Reading a minibinder's interface with a DUF4375 domain-containing protein

The target is a bacterial DUF4375 domain-containing protein.

Target sequence: MGFMRDIEILWDDLLEAFENPETALAYFLDRETGDIFAVPSDFDDDDFWREMEESEDRFLRIPGFDYDQERLLLHEFIRGLDNASLKGMLLRSFEGKKPYGRLDEILSFYPEEFDRYMAMKEELISDRARRWLEENDLFGAEEEDF

Starting binder: MRRREFPSESKEEFREILRSLRETLTLTELLKLFAFYVRAEAQGREITPEEIERAVERIRSRRQ

Backbone model:
């Protein structure tokens, strides 16, 4: 009989990884130590990436908050908006384009809605991180946050 | 004569140093060196080759 040993994972480091927009960095968790590493995703070394792939049981790729994730959050946010004028403006602005930068500009004039968007994003990222830990049998991070 | 280090060129120099050290670093050591580099870059610091070499020495001296 053996016991699975809890690994110390710092919650703030994990959240940073899940917030990663996936434009420049790839984040990995070392399953044996709980350490989190950021690596330039364009590092030009095929042997390195092969070694990481061969070690995926130990070095787990952390899924960030990429464009697809932000797009899903944005659609949910717009659907829940009470301000019909803002809702219509956002729908028109985002249907044919990638609105990532302009969302901040638009919402800067609607501080309460901006706060709600940021709260939704924070909750989504936290929920994804908790589910990811559970899916990978990584329970130590929740104990260390306390 | 010394070559001048520019911010945009420090990224390429880091990669060149990594290539020269690749065979002598374990995967964990390489990941620790990446973490050092990424953190410094996020702080807007210019990293010199000497700082990289010192980071490698620290990482190696604390094996496992």

Every structure and every change in binding described here comes from computation, not from measurement.

Would you expect F34D to loosen the hold of the parent, meaning the best binder so far? Prediction: yes, greatly. Phe34, on the binder's second helix, rests against the target's Val39, Pro40, Phe43 and Phe48. The variant cannot be placed reliably, probably because aspartate removes the ring and brings a charge into this oily patch.

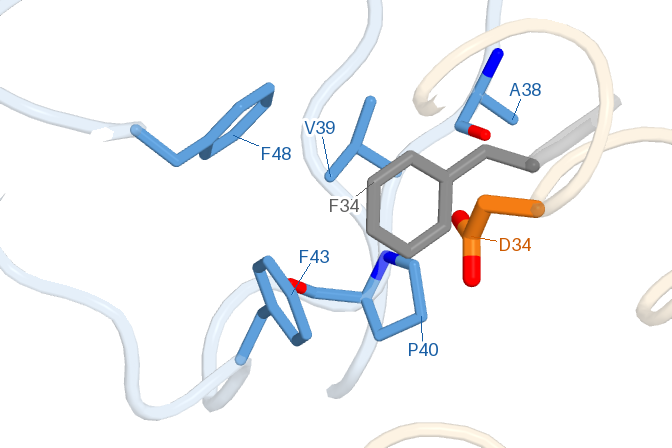
F34D laid onto the parent's pose near target Val39, Pro40, Phe43 and Phe48, with the old side chain gray, the new one orange and target residues blue. Dashes in these pictures mark polar contacts in a single prediction; only those that persist from model to model count as bonds in the text.

How does F34A alter the interaction with the target? Prediction: it diminishes it. Again the binding arrangement is uncertain. Alanine adds no charge, so losing the ring's bulk appears costly in itself.

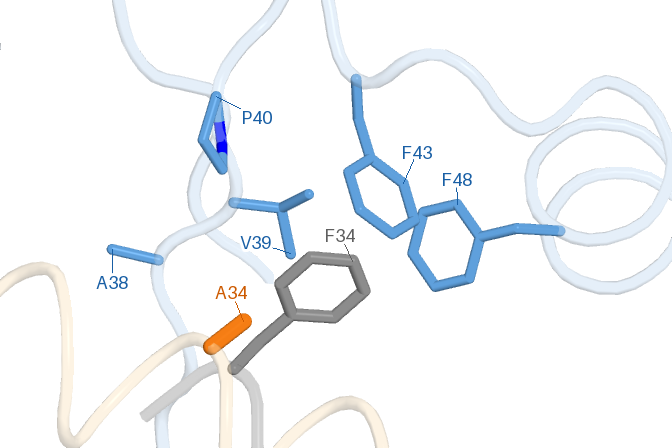
F34A beside target Val39, Pro40, Phe43 and Phe48.

Does L31F tend to improve or spoil binding? Prediction: it tends to spoil it. Leu31, also on the second helix, nestles among the target's Phe37, Phe48, Met52 and Phe59. No dependable complex emerges, and the rigid ring may suit that space less well than leucine.

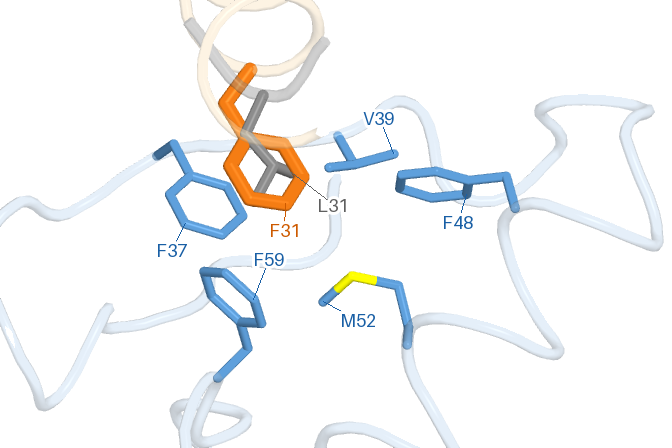
L31F among target Phe37, Phe48, Met52 and Phe59.

Is F34K affinity-enhancing, affinity-reducing or neutral? Prediction: strongly affinity-reducing. The variant finds no settled position on the target. With aspartate and lysine both faring worse than alanine, the patch around Phe34 seems to reject either charge.

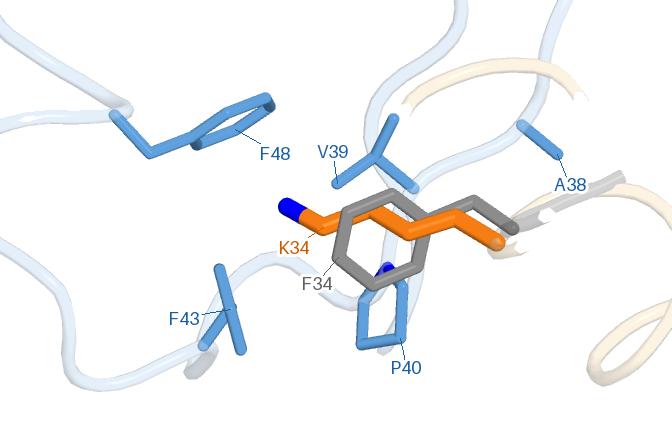
F34K superimposed on the parent's pose, near target Val39, Phe43 and Phe48.

Does R22K undermine what the parent does well? Prediction: no, it roughly keeps pace. Arg22, on the binder's first helix, forms salt bridges with the target's Asp45 and Glu51. Lysine pairs with Asp45 and Asp47 instead, suggesting that either positive side chain can find partners on this acidic stretch.

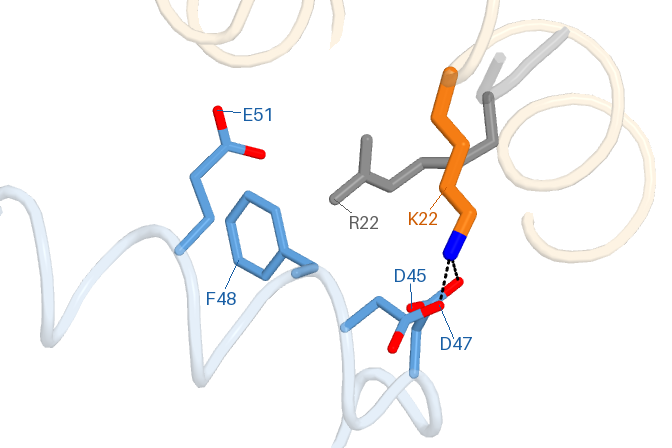
R22K with target Asp45, Asp47 and Glu51.

Is binding increased, decreased or unchanged by L27Y? Prediction: sharply decreased. Leu27, on the second helix, lies against the target's Phe48, Glu51, Met52 and Phe59. The variant's placement is unresolved, but tyrosine is plausibly too bulky here.

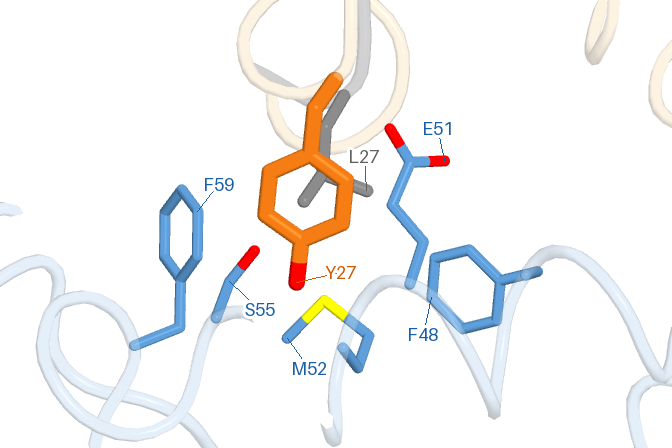
L27Y overlaid on the parent's pose, near target Phe48, Glu51, Met52 and Phe59.

Would you expect L31P to loosen the binder's hold? Prediction: yes, severely. No trustworthy arrangement results. Proline lacks leucine's reach into the target's aromatic cluster and probably also distorts the binder's helix.

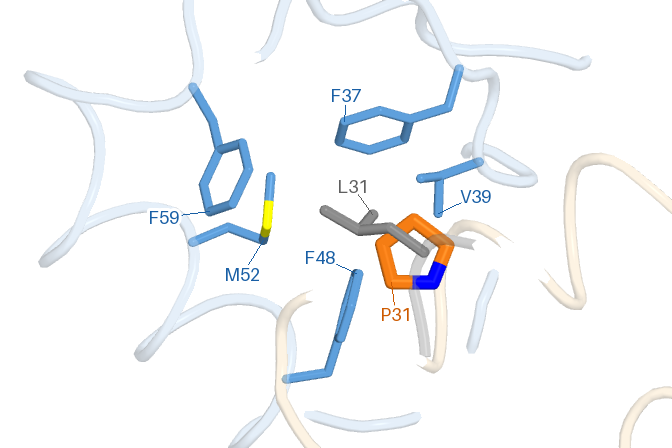
L31P near target Phe37, Phe48, Met52 and Phe59.

How does L30R alter the interaction? Prediction: it enhances it. Leu30, on the second helix, touches only the target's Phe48. Arginine trades that contact for a salt bridge with the target's Glu51, and the binder's Arg22 gains one with Asp47. Position 30 seems to sit where the oily patch meets acidic surface, making a long, positive side chain useful. This variant becomes the parent.

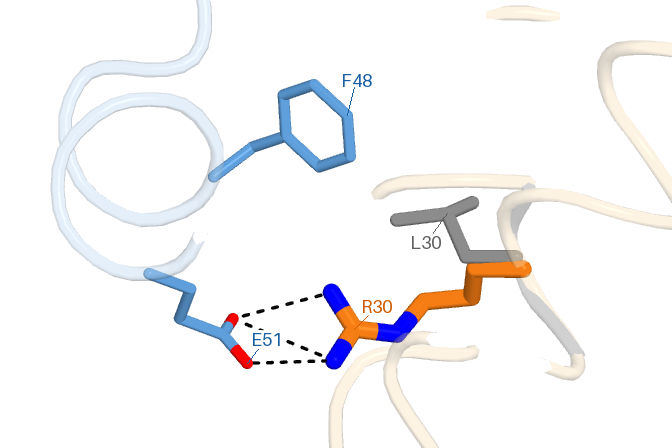
L30R beside target Phe48 and Glu51.

With Arg30 in place, does L31F improve or spoil binding? Prediction: it tends to spoil it, as before. This time the contacts can be read: the ring keeps leucine's partners and adds the target's Val39. However, the binder's Lys32 loses the target's Phe37, its Val38 loses Ala38, and its Arg22 gives up the Asp45 salt bridge while gaining one with Glu51. The larger ring may be nudging its neighbours out of place.

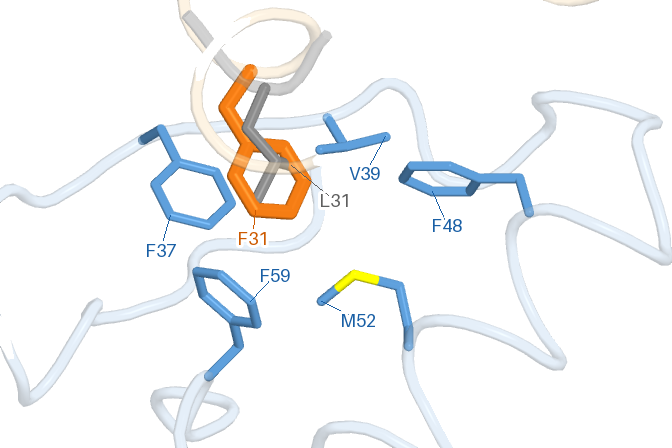
L31F among target Phe37, Val39, Phe48, Met52 and Phe59.

Is L31K affinity-enhancing, affinity-reducing or neutral? Prediction: heavily affinity-reducing. The variant cannot be positioned with any certainty. Burying lysine's charge among the nonpolar target residues that surround Leu31 is the likely cost.

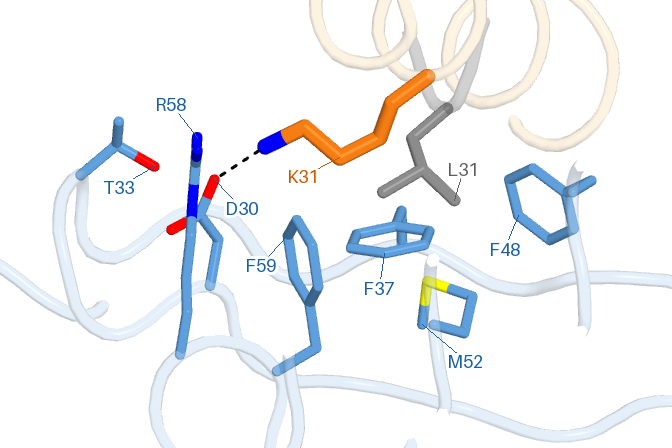
L31K near target Phe37, Phe48, Met52 and Phe59.

Does R19D undermine the parent's strengths? Prediction: yes, it weakens binding. Arg19, on the first helix, leans on the target's Phe43 and Asp45. Aspartate loses those contacts and puts a negative charge close to Asp45, which presumably repels it. The binder's Arg22 also sits less snugly against the target's Asp47.

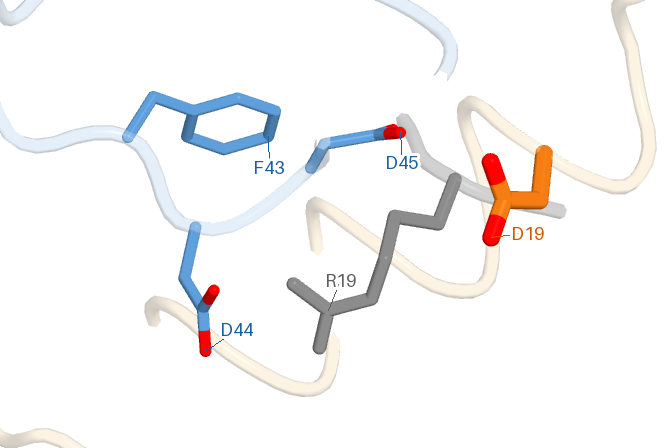
R19D beside target Phe43, Asp44 and Asp45.

Is binding increased, decreased or unchanged by F34V? Prediction: decreased. Valine still touches the target's Val39 but no longer reaches Pro40, Phe43 or Phe48. Being nonpolar is apparently not enough at position 34 without the size to span the patch.

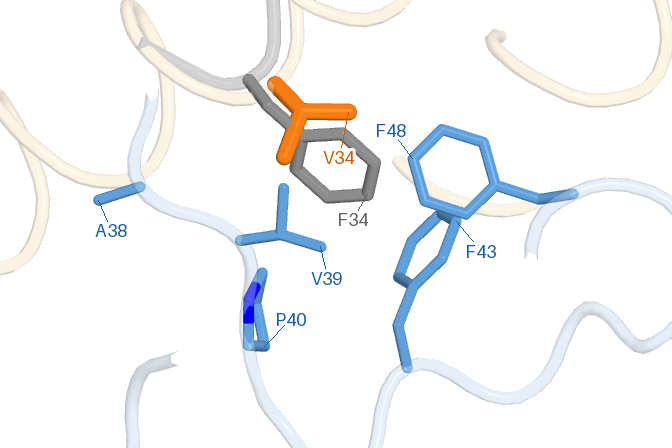
F34V with target Val39, Pro40, Phe43 and Phe48.

Would you expect V38W to loosen the binder's hold? Prediction: yes, by a wide margin. Val38, further along the second helix, fits against the target's Leu25, Ala38 and Pro40. Tryptophan leaves the binding arrangement in doubt, perhaps because there is too little room for its double ring.

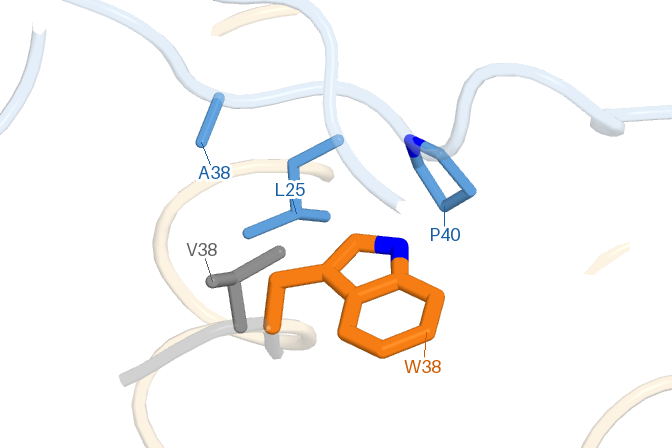
V38W near target Leu25, Ala38 and Pro40.

How does L27W alter the interaction? Prediction: it greatly diminishes it. As with tyrosine, no convincing complex forms. Both results suggest that the space by the target's Met52 and Phe59 accommodates leucine but not a large aromatic.

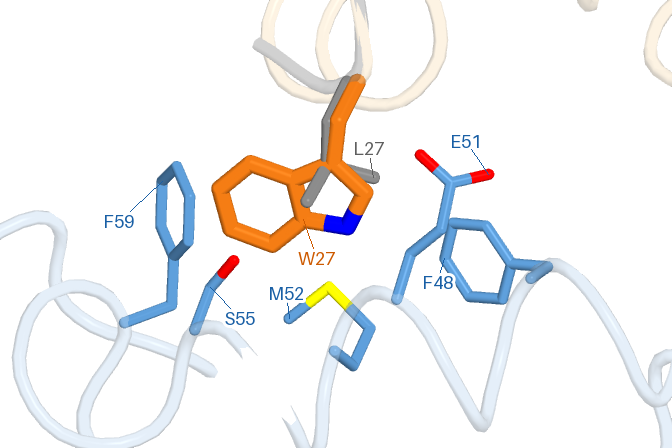
L27W laid onto the parent's pose, near target Phe48, Glu51, Met52 and Phe59.

Does L18V tend to improve or spoil binding? Prediction: it tends to improve it. Leucine and valine both touch the target's Phe43 from the first helix, while the binder's Arg15 newly reaches Pro40. A shorter side chain may let the helix settle closer, though the contacts only partly explain the gain. L18V joins L30R in the parent.

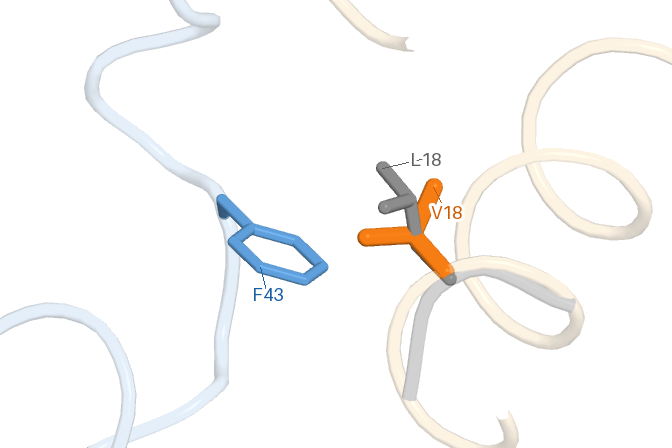
L18V beside target Phe43.

Is R19H affinity-enhancing, affinity-reducing or neutral? Prediction: roughly neutral. Histidine replaces arginine's contacts with a hydrogen bond to the target's Asp45. The binder's Lys11 gains a salt bridge with the target's Asp42, while its Arg15 loses Asp42 and Pro40 and touches Asp44. These exchanges seem to balance, and the parent keeps Arg19.

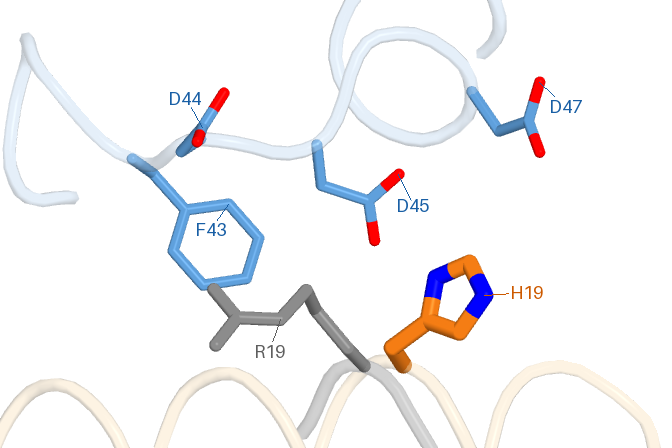
R19H with target Phe43, Asp44, Asp45 and Asp47.

Does R15F undermine what the parent does well? Prediction: no, it builds on it substantially. Arg15, on the first helix, lies against the target's Pro40 and Phe43 and forms a salt bridge with Asp42. Phenylalanine gives up the bridge but touches all three. The binder's Lys11 takes over the pairing with Asp42, and its Val38 makes contact with Pro40. The ring probably covers the proline and aromatic surface better, while lysine supplies the charge. This edit is kept.

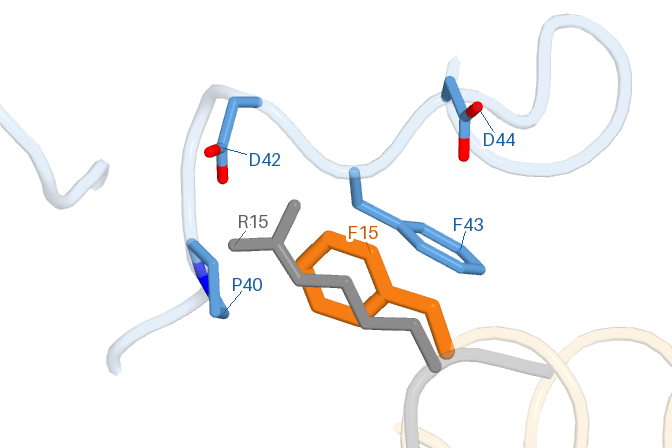
R15F with target Pro40, Asp42, Phe43 and Asp44.

The best design overall carries R15F/L18V/L30R. It is predicted to bind far better than the starting binder, and its interface is modelled with confidence.

Final binder: MRRREFPSESKEEFFEIVRSLRETLTLTERLKLFAFYVRAEAQGREITPEEIERAVERIRSRRQ

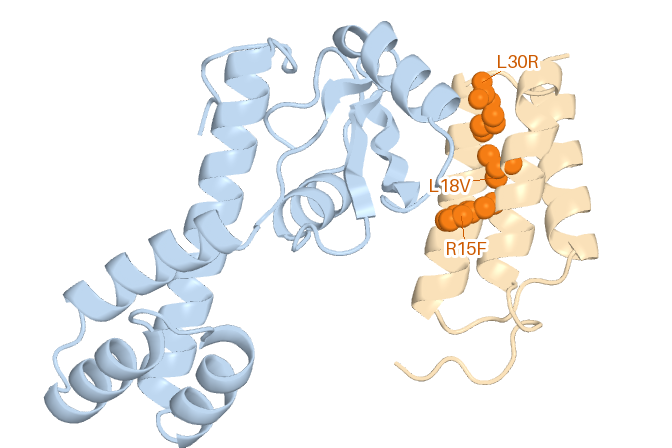
The final complex, with the target pale blue, the binder pale orange and the side chains that differ from the start as orange spheres.

The predictions favor a closely fitted nonpolar core on the binder's second helix. They call for leucine at 27 and 31 against the target's Phe48, Met52 and Phe59, phenylalanine at 34 spanning Val39, Pro40, Phe43 and Phe48, and a compact valine at 38. On the first helix, they favor an aromatic ring at 15 over the target's Pro40 and Phe43, with valine at 18 alongside.

Around that core, the modelled interface uses positive side chains to meet the target's acids: the binder's Lys11 pairs with Asp42, Arg19 with Asp44, Arg22 with Asp47 and Arg30 with Glu51. Histidine at 19 and lysine at 22 appear to serve about as well as arginine. The computed results argue against large aromatics at 27, 31 or 38, a smaller side chain at 34, charge at 31 or 34, proline at 31, and an acidic residue at 19.